**Computed Mutation Steps in a Minibinder Against an HPt Domain-Containing Protein**

The target is an HPt domain-containing protein from Planctomycetota bacterium. The binder is a helical minibinder of 64 residues.

Target sequence: MRAPAYRTLQGHIMRELIHPQTLQQLIDAVGIESTHEIADALKQTLIDFRDALPNMNAEEMGKRAHALKGSTSYLGTEALQQRAIAADTAHKDGDEALMREQLQALAALVDPSLAALDQALKDNSPP
Starting binder sequence: SIKKILLRLADRALKETDKGDSAAEKELKKYAKRIRKNPDDTPDEDFEEFMDAFIKFLAEIRSQ

Backbone model:
Amino acid sequence: MRAPAYRTLQGHIMRELIHPQTLQQLIDAVGIESTHEIADALKQTLIDFRDALPNMNAEEMGKRAHALKGSTSYLGTEALQQRAIAADTAHKDGDEALMREQLQALAALVDPSLAALDQALKDNSPP
Amino acid sequence: SIKKILLRLADRALKETDKGDSAAEKELKKYAKRIRKNPDDTPDEDFEEFMDAFIKFLAEIRSQ
Repeated sequence: MRAPAYRTLQGHIMRELIHPQTLQQLIDAVGIESTHEIADALKQTLIDFRDALPNMNAEEMGKRAHALKGSTSYLGTEALQQRAIAADTAHKDGDEALMREQLQALAALVDPSLAALDQALKDNSPP
Repeated sequence: SIKKILLRLADRALKETDKGDSAAEKELKKYAKRIRKNPDDTPDEDFEEFMDAFIKFLAEIRSQ
């Protein structure tokens, strides 16, 4: 289970943003260079989502929440994934206000999540 | 897109190892083949199954 989010603000956000075992598994599987290629593609996906979100209707939000649940599962971007799961669940429950709230929270986590991913990739690279 | 990149990496790994001895290799070939037709139209659950097969396959070839 995940530790509470009351540690140092920066350190806890970085740790919860990236699940290191998931990221390490991918790096081991495809190598660091290919992992960077996947990370770049995720960055573009997240930027496109954030740019589109203000103009999405509920159907588009639900479809995107479901897609983001999958897209955020490969690199250990756990905070993003948790928001995508919550948004997808809210959509299935018919709670459009909660779905929008969760997708807005996801959008706000994009930049810190990508920064944490960059740091985690540095930590797993050979010197 | 992420899905296209991951599919390309799986195809490369299959070509470099192409041994056909394990269930993981057979599953990865099957899921990659299904996804290759329309990777952008693949439901995320189906792509997650592909990714599970991909990681399992890579773990097995590393243990050999």

Structures and outcomes alike are computed: every statement about binding is inferred from predicted models, and nothing has been measured.

HPt domains are known for relaying phosphate through a histidine in bacterial signalling. The site lies on target helices, from Q24 to S34 and from E37 to T45, with H66, S71 and the loop residue Y74 at one edge. Much of it is nonpolar (L26, A29, V30, I38, A41, L42), with acidic D28, E33 and E37 around it. In the starting model, binder helix 1 places I2, I5, L6, R8 and L9 along this surface, and helix 3 adds F47, M51, F54, L58 and R62. Each step below is compared with the baseline, the best design so far.

1. The first step makes the mutation R8K in helix 1 of the binder. It is expected to reduce affinity, so the starting design remains the baseline. R8 forms a salt bridge with target E37, whereas K8 has no reliably modelled position. Lysine keeps the positive charge, so charge alone does not account for the loss; arginine's larger head group probably suits E37 better.

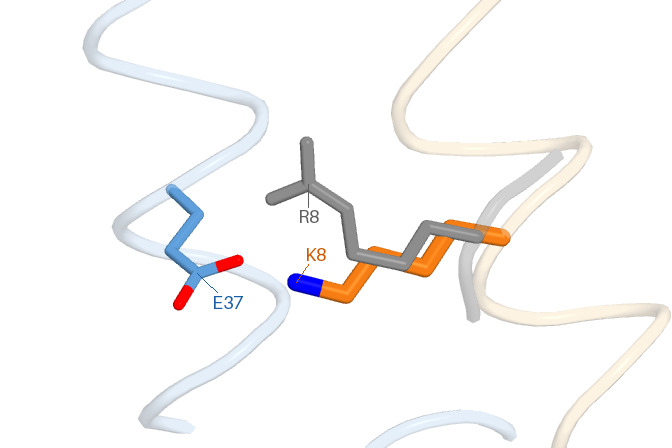
Binder mutation R8K near target E37, with the old side chain in gray, the new one in orange and the target residue in blue. Here and below, any dashes link polar atoms that lie close in one sampled model; only those that persist from model to model count as bonds in the text.

2. Next comes L58G, in helix 3. The mutant is a far better predicted binder and becomes the baseline. L58 packs against target A29, while G58 makes only marginal contact with D28 and A29. Nearby, binder R62 gives up a hydrogen bond to the backbone of D28 and packs against V30 instead. The contacts do not explain so large a gain; perhaps the leucine was simply too bulky here.

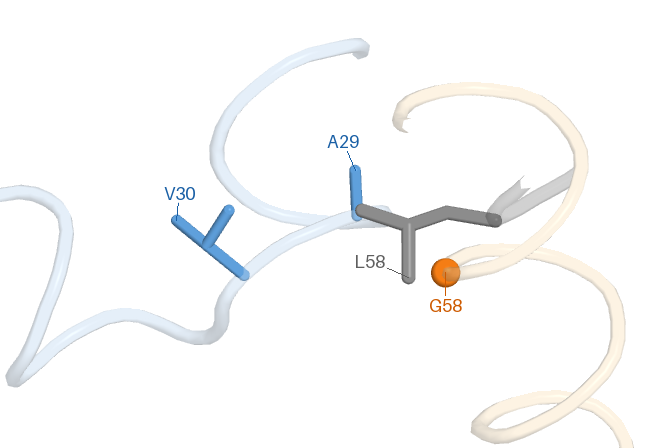
Binder mutation L58G, with target residues A29 and V30.

3. The mutation I2N replaces a nonpolar residue near the start of helix 1 with a polar one. Affinity is expected to fall sharply, and the baseline stands. I2 packs against target A41, L42, S71 and Y74. N2 keeps only A41, adding hydrogen bonds to the A41 backbone and to T45, and the whole binder shifts in the model. Binder R12 gains a salt bridge with E37, but L6 and F47 lose Y74. The new polar contacts probably do not repay the lost nonpolar packing.

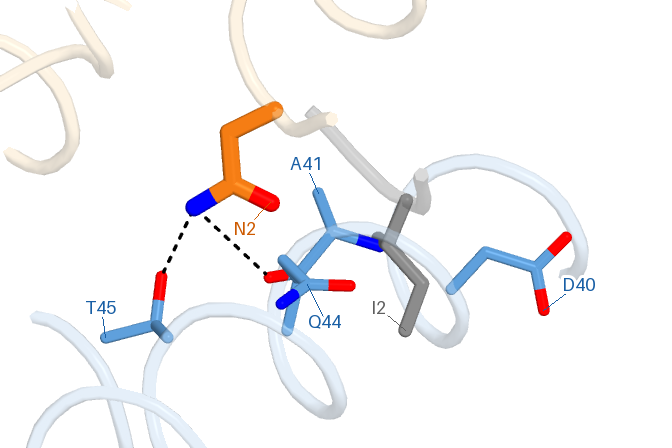
Binder mutation I2N, with the old binder laid onto the new pose and target residues D40, A41, Q44 and T45 shown.

4. R62K, near the end of helix 3, is tested next. Predicted affinity is essentially unchanged, and the mutation is not carried forward. R62 packs against target A29 and V30; K62 turns to D28, packing there and forming a salt bridge. One set of contacts appears to substitute for the other.

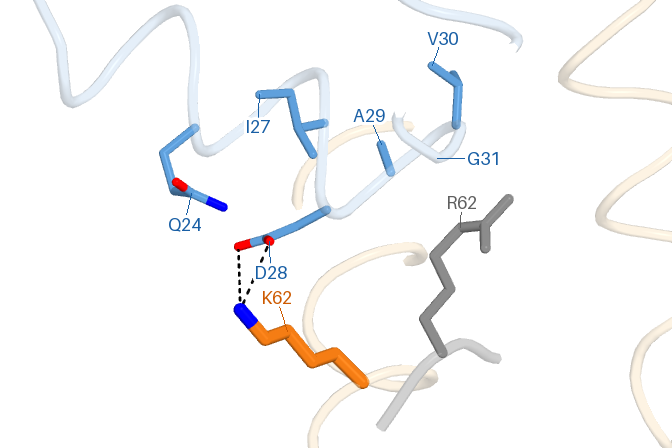
Binder mutation R62K, with target residues Q24, I27, D28, A29, V30 and G31.

5. Four mutations enter together: L9R in helix 1, and F54Y, I55E and R62K in helix 3. The combination is a far poorer predicted binder, and the baseline is kept. Before the change, L9 packs against target S34 and I38, F54 against V30, I55 against Q25 and L26, and R62 against A29 and V30. None of the four replacements is placed with confidence. Charge at positions 9 and 55, beside nonpolar target residues, is a likely contributor, but the step cannot divide the blame.

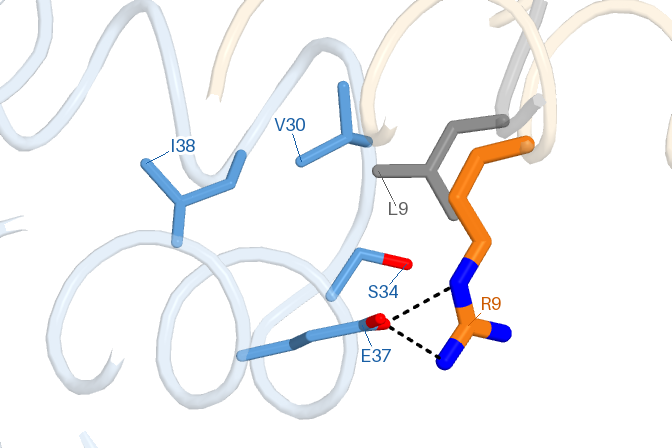
Binder mutation L9R, with target residues V30, S34, E37 and I38.

6. This step combines I2A and L6Y in helix 1 with F47V and M51W in helix 3. A large drop in affinity is expected, and the baseline does not change. All four original residues pack against target Y74; I2 also covers A41, L42 and S71, and L6 covers I38. No replacement has a trustworthy position in the model. The changes in side-chain size probably disturb the packing around Y74, though no single mutation can be held responsible.

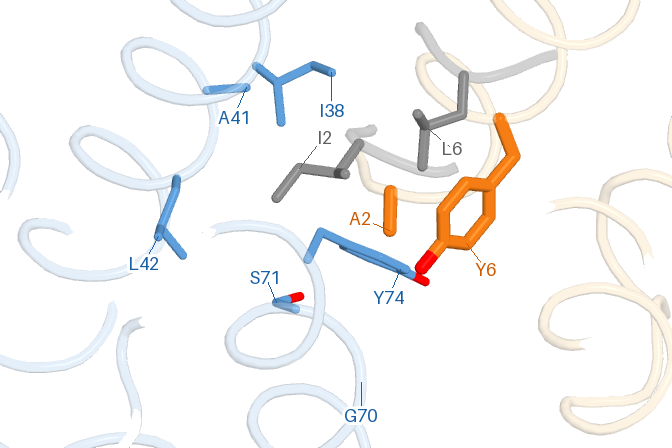
Binder mutations I2A and L6Y, with the variant laid onto the earlier design's pose and target residues I38, A41, L42, G70, S71 and Y74 shown.

7. L9G removes the side chain at position 9 of helix 1. It is expected to reduce affinity and is set aside. L9 packs against target S34 and I38, while G9 has no lasting contact with the target. Binder I2 and I5 both pick up I38, and R62 moves from V30 to D28. These gains do not seem to make up for the missing nonpolar side chain.

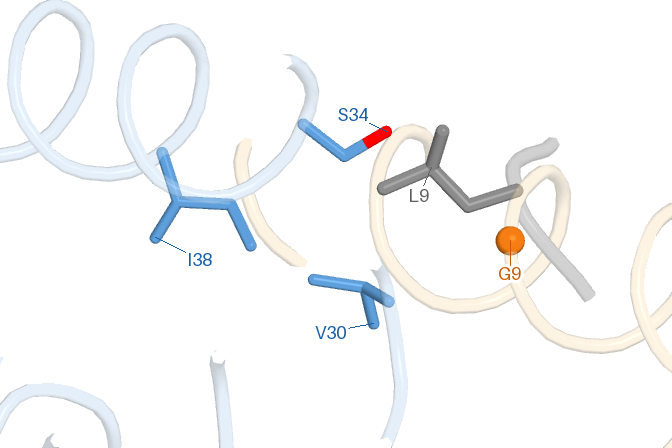
Binder mutation L9G, with target residues V30, S34 and I38.

8. I2V shortens the side chain at position 2 but leaves it nonpolar. The variant is a poorer predicted binder, and the baseline holds. V2 still packs against target A41, L42 and Y74 but loses S71. Elsewhere, R62 exchanges its packing on V30 for a hydrogen bond to the D28 backbone. Valine is smaller than isoleucine and probably fills this part of the site less completely.

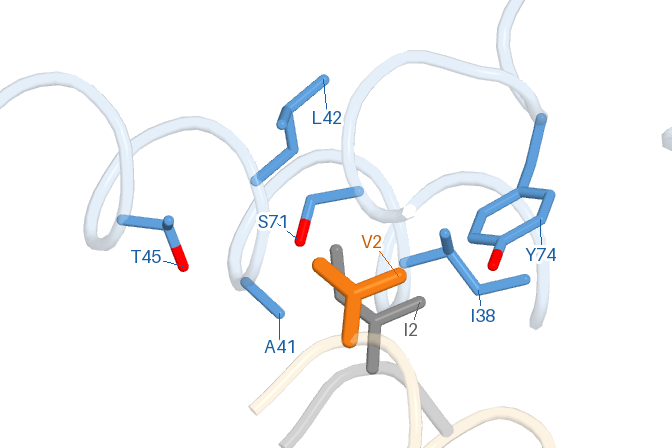
Binder mutation I2V, with target residues I38, A41, L42, T45, S71 and Y74.

9. In I5M, a flexible methionine replaces isoleucine in helix 1. This is expected to reduce affinity, so the mutation goes no further. I5 packs against target E37; M5 keeps that contact and adds I38. Binder D44 also gains a salt bridge with target K69, but R8 loses its own with E37. That loss may outweigh the gains, although the contacts do not settle the matter.

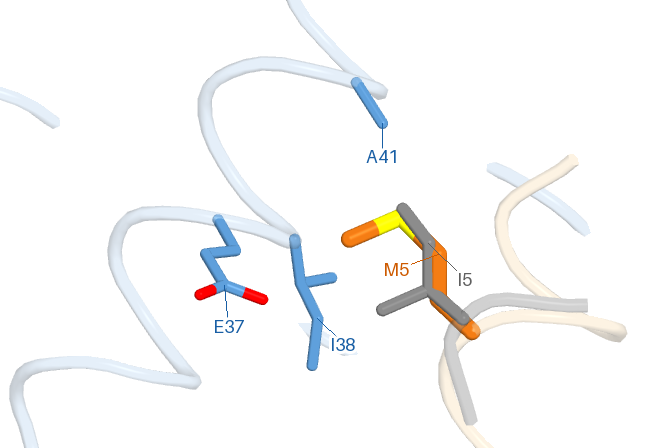
Binder mutation I5M, with target residues E37, I38 and A41.

10. K3R, L9A and R12K in helix 1 are joined by M51Y in helix 3. Together they are expected to enhance affinity, and the combined design becomes the baseline. A9 packs against target V30, where L9 packed against S34 and I38. Y51 keeps Y74 and adds L26. Neither R3 nor K12 holds a steady target contact. Tyrosine's broad aromatic ring may help at position 51, but the four effects are not separated.

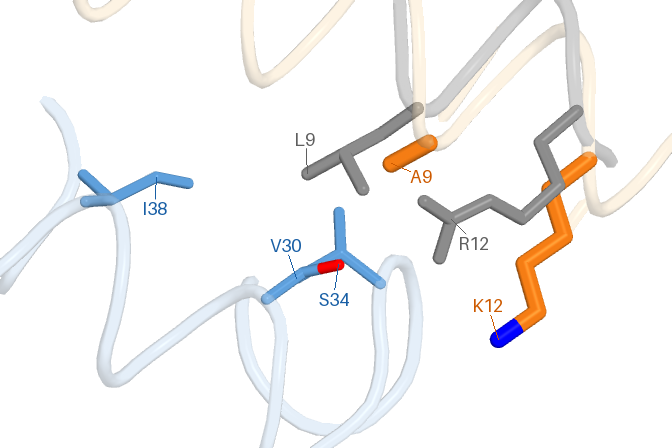
Binder mutations L9A and R12K, with target residues V30, S34 and I38.

11. Another set of four follows: I2S and A9G in helix 1, F47L and R62K in helix 3. It is a far poorer predicted binder, and the baseline stays. I2 packs against target I38, L42, S71 and Y74, A9 against V30, and F47 against Y74, while R62 binds D28 through a salt bridge and a hydrogen bond to its backbone. None of the new residues is confidently placed. Serine's polarity is probably a poor match for the nonpolar surface under position 2, but the other mutations may share in the loss.

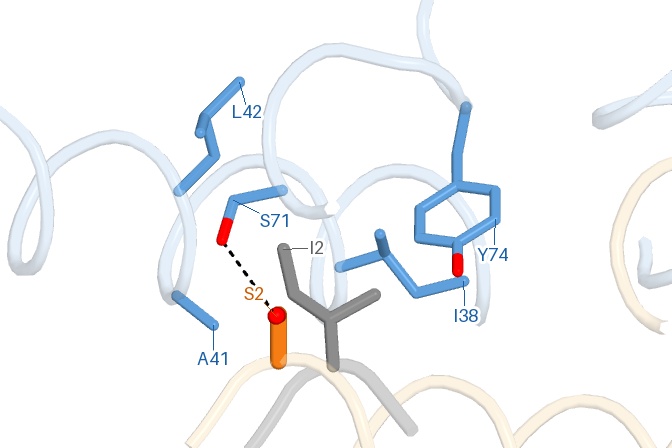
Binder mutation I2S, with target residues I38, A41, L42, S71 and Y74.

12. F54R puts a positive charge in the middle of helix 3. Affinity is expected to drop greatly, and the mutation is dropped. F54 packs against target A29 and V30, but R54 retains only A29. Binder F47 also loses its contact with Y74. A charged side chain is probably unsuited to this nonpolar spot.

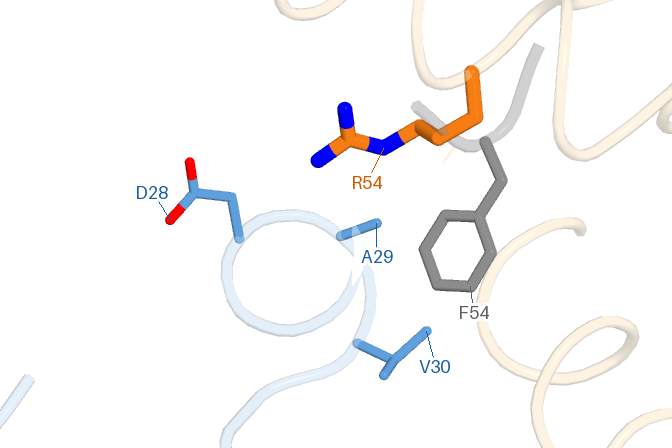
Binder mutation F54R, with target residues D28, A29 and V30.

13. R62K returns, now on the baseline set in step 10. This time it is expected to enhance affinity, and it is carried forward. R62 packs against target D28, forms a salt bridge with it and hydrogen-bonds to its backbone. K62 keeps the packing and the salt bridge but not the hydrogen bond. The charge pairing survives, yet nothing in the contacts explains the improvement. In step 4 the same mutation made no clear difference, so its effect appears to depend on the surrounding design.

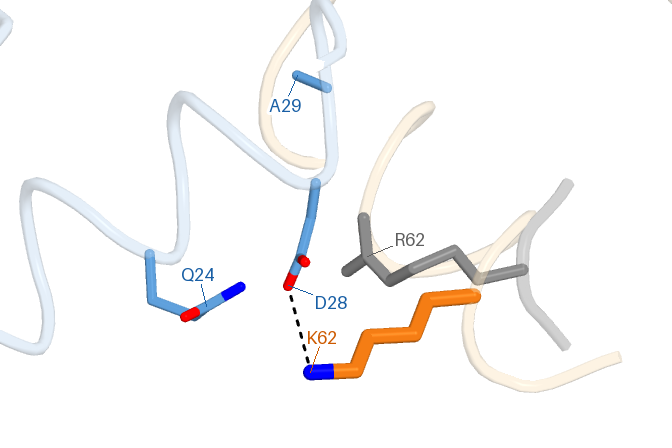
Binder mutation R62K, with target residues Q24, D28 and A29.

14. L6M, R8I and A9V in helix 1 are combined with D44E at the start of helix 3. The result is a far poorer predicted binder, and the baseline remains. M6 keeps the packing of L6 against target I38 and Y74. I8 loses the salt bridge with E37, V9 moves from V30 to S34, and E44 loses the hydrogen bond that D44 makes to H66. Losing the charge at position 8 probably hurts, but it cannot be isolated from the other changes.

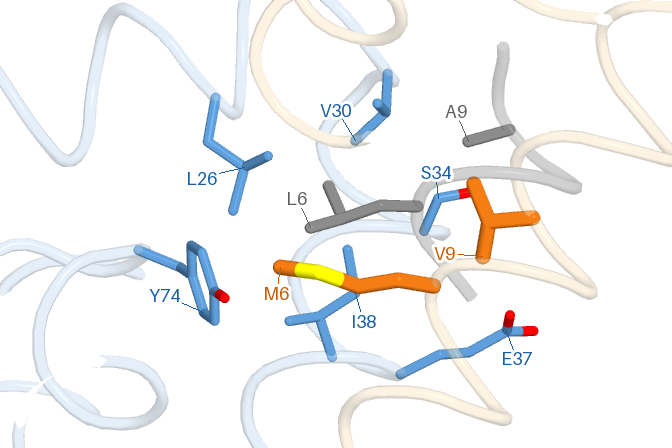
Binder mutations L6M and A9V, with target residues L26, V30, S34, E37, I38 and Y74.

15. I2V is tried again, on the newer baseline. It is expected to reduce affinity strongly, a larger loss than in step 8, and is not kept. I2 packs against target I38, L42, S71 and Y74; V2 holds only I38 and Y74. Binder Y51 also loses L26. The smaller side chain again seems to leave part of the site uncovered.

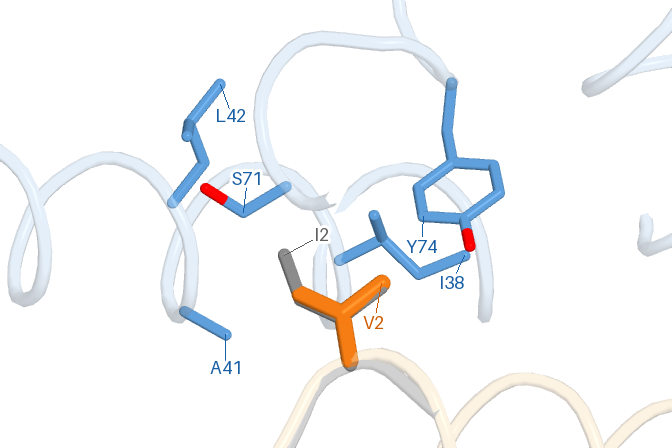
Binder mutation I2V, with target residues I38, A41, L42, S71 and Y74.

16. R34K lies in helix 2, away from the interface. Predicted affinity barely moves, and the baseline is retained. Neither R34 nor K34 has a steady target contact, and the positive charge is preserved, which fits the neutral result.

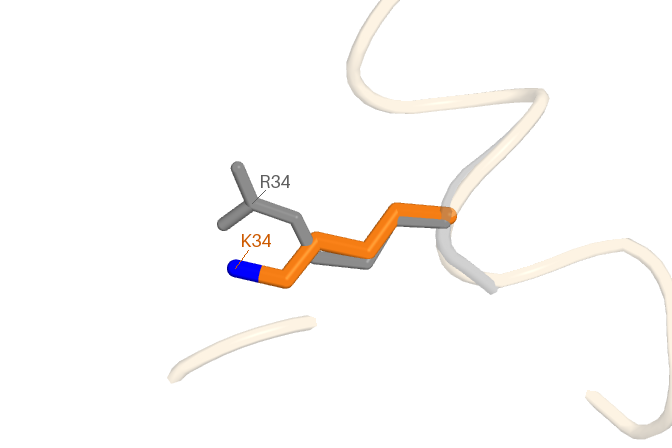
Binder mutation R34K, with no target residue close enough to be drawn.

17. Y51F removes one hydroxyl group from helix 3. The two designs are predicted to bind about equally well, and Y51 stays in the baseline. Both side chains pack against target L26 and Y74. The aromatic ring probably supplies most of what matters here, with the hydroxyl adding little.

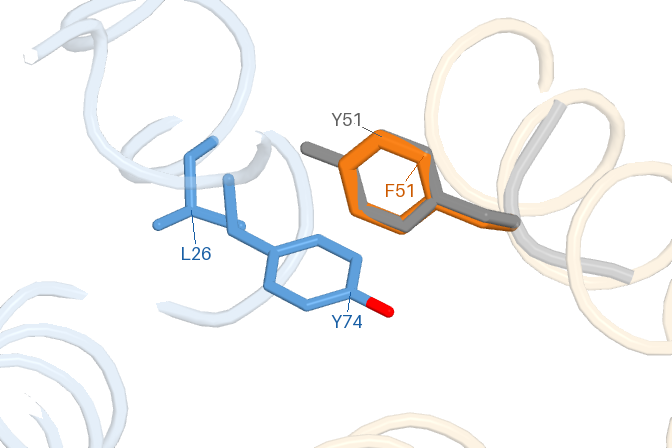
Binder mutation Y51F, with target residues L26 and Y74.

18. F54L replaces an aromatic side chain in helix 3 with a smaller nonpolar one. It is a better predicted binder and becomes the baseline. L54 packs against target A29 and V30, just as F54 does. Around it, binder K12 gains a salt bridge with E33 and Y51 a hydrogen bond to the backbone of Y74, while I2 loses I38 and Y51 loses L26. Leucine probably fits because it stays nonpolar while taking less room.

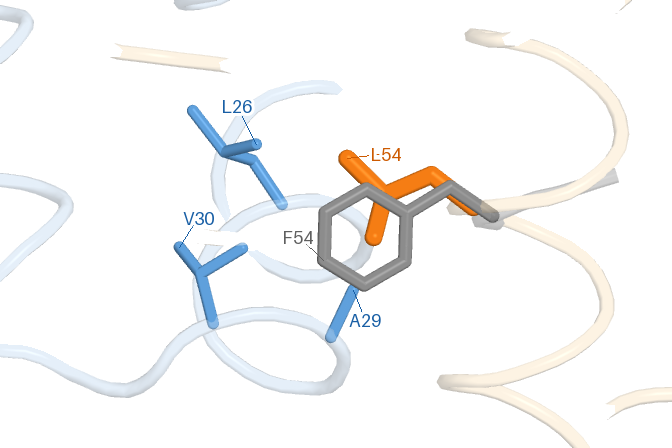
Binder mutation F54L, with target residues L26, A29 and V30.

19. A10S in helix 1 is combined with Y51Q, G58P and K62W in helix 3. The set is expected to reduce affinity severely, so the baseline is unchanged. Q51 still packs against target Y74 but loses the hydrogen bond to its backbone, and S10 and P58 have no steady contact. W62 packs against D28, A29, V30 and G31 and hydrogen-bonds to the backbone of D28 and A29, but the salt bridge of K62 with D28 is gone. Proline commonly disrupts helices and may be involved, though the step does not isolate it.

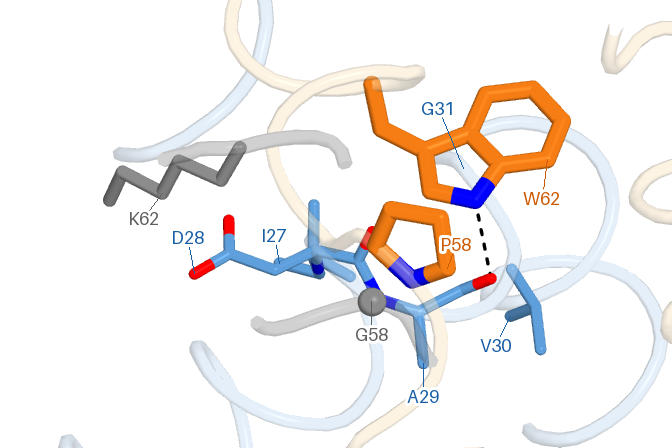
Binder mutations K62W and G58P, with the old binder laid onto the new pose and target residues I27, D28, A29, V30 and G31 shown.

The best design overall is the one set in step 18, a far better predicted binder than the starting design. It carries K3R, L9A, R12K, M51Y, F54L, L58G and R62K.

Final binder sequence: SIRKILLRAADKALKETDKGDSAAEKELKKYAKRIRKNPDDTPDEDFEEFYDALIKFGAEIKSQ

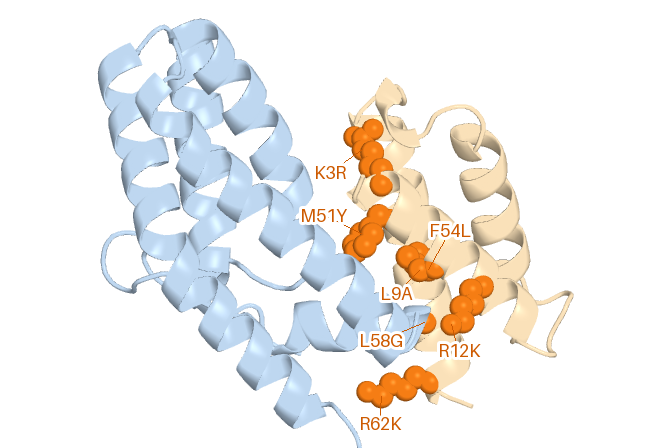
The whole final complex, with the target in pale blue, the binder in pale orange and the side chains that differ from the start as orange spheres.

What this target wants from a binder, as far as the predictions show, is a nonpolar core with well-placed charge at its edges. Position 2 is the clearest case: isoleucine is favored over valine on two baselines and over asparagine, and the sets containing alanine or serine there also fare badly. It covers A41, L42, S71 and Y74. I5 is favored over methionine, and L6 packs against I38 and Y74 throughout the baselines, though it is never tested alone.

In helix 3, position 54 needs a nonpolar side chain against A29 and V30; leucine is favored over phenylalanine, and arginine is strongly disfavored. An aromatic residue serves position 51, where tyrosine and phenylalanine are nearly equal. Position 58 favors glycine over leucine. At position 9, glycine is worse than leucine, while alanine appears only within a successful set, so its own merit remains uncertain.

Among the charges, lysine at 62 pairs with D28 and is neutral or better than arginine, depending on the baseline. Arginine at 8 is favored over lysine, although the final model no longer shows its contact with E37. K12 pairs with E33 and D44 hydrogen-bonds to H66, but neither is tested alone.

The predictions advise against polar or charged side chains in the nonpolar core, and against trimming I2. They also caution against judging a mutation by the number of its contacts: L58G gives up packing and gains, while the set with K62W adds contacts at that position and loses.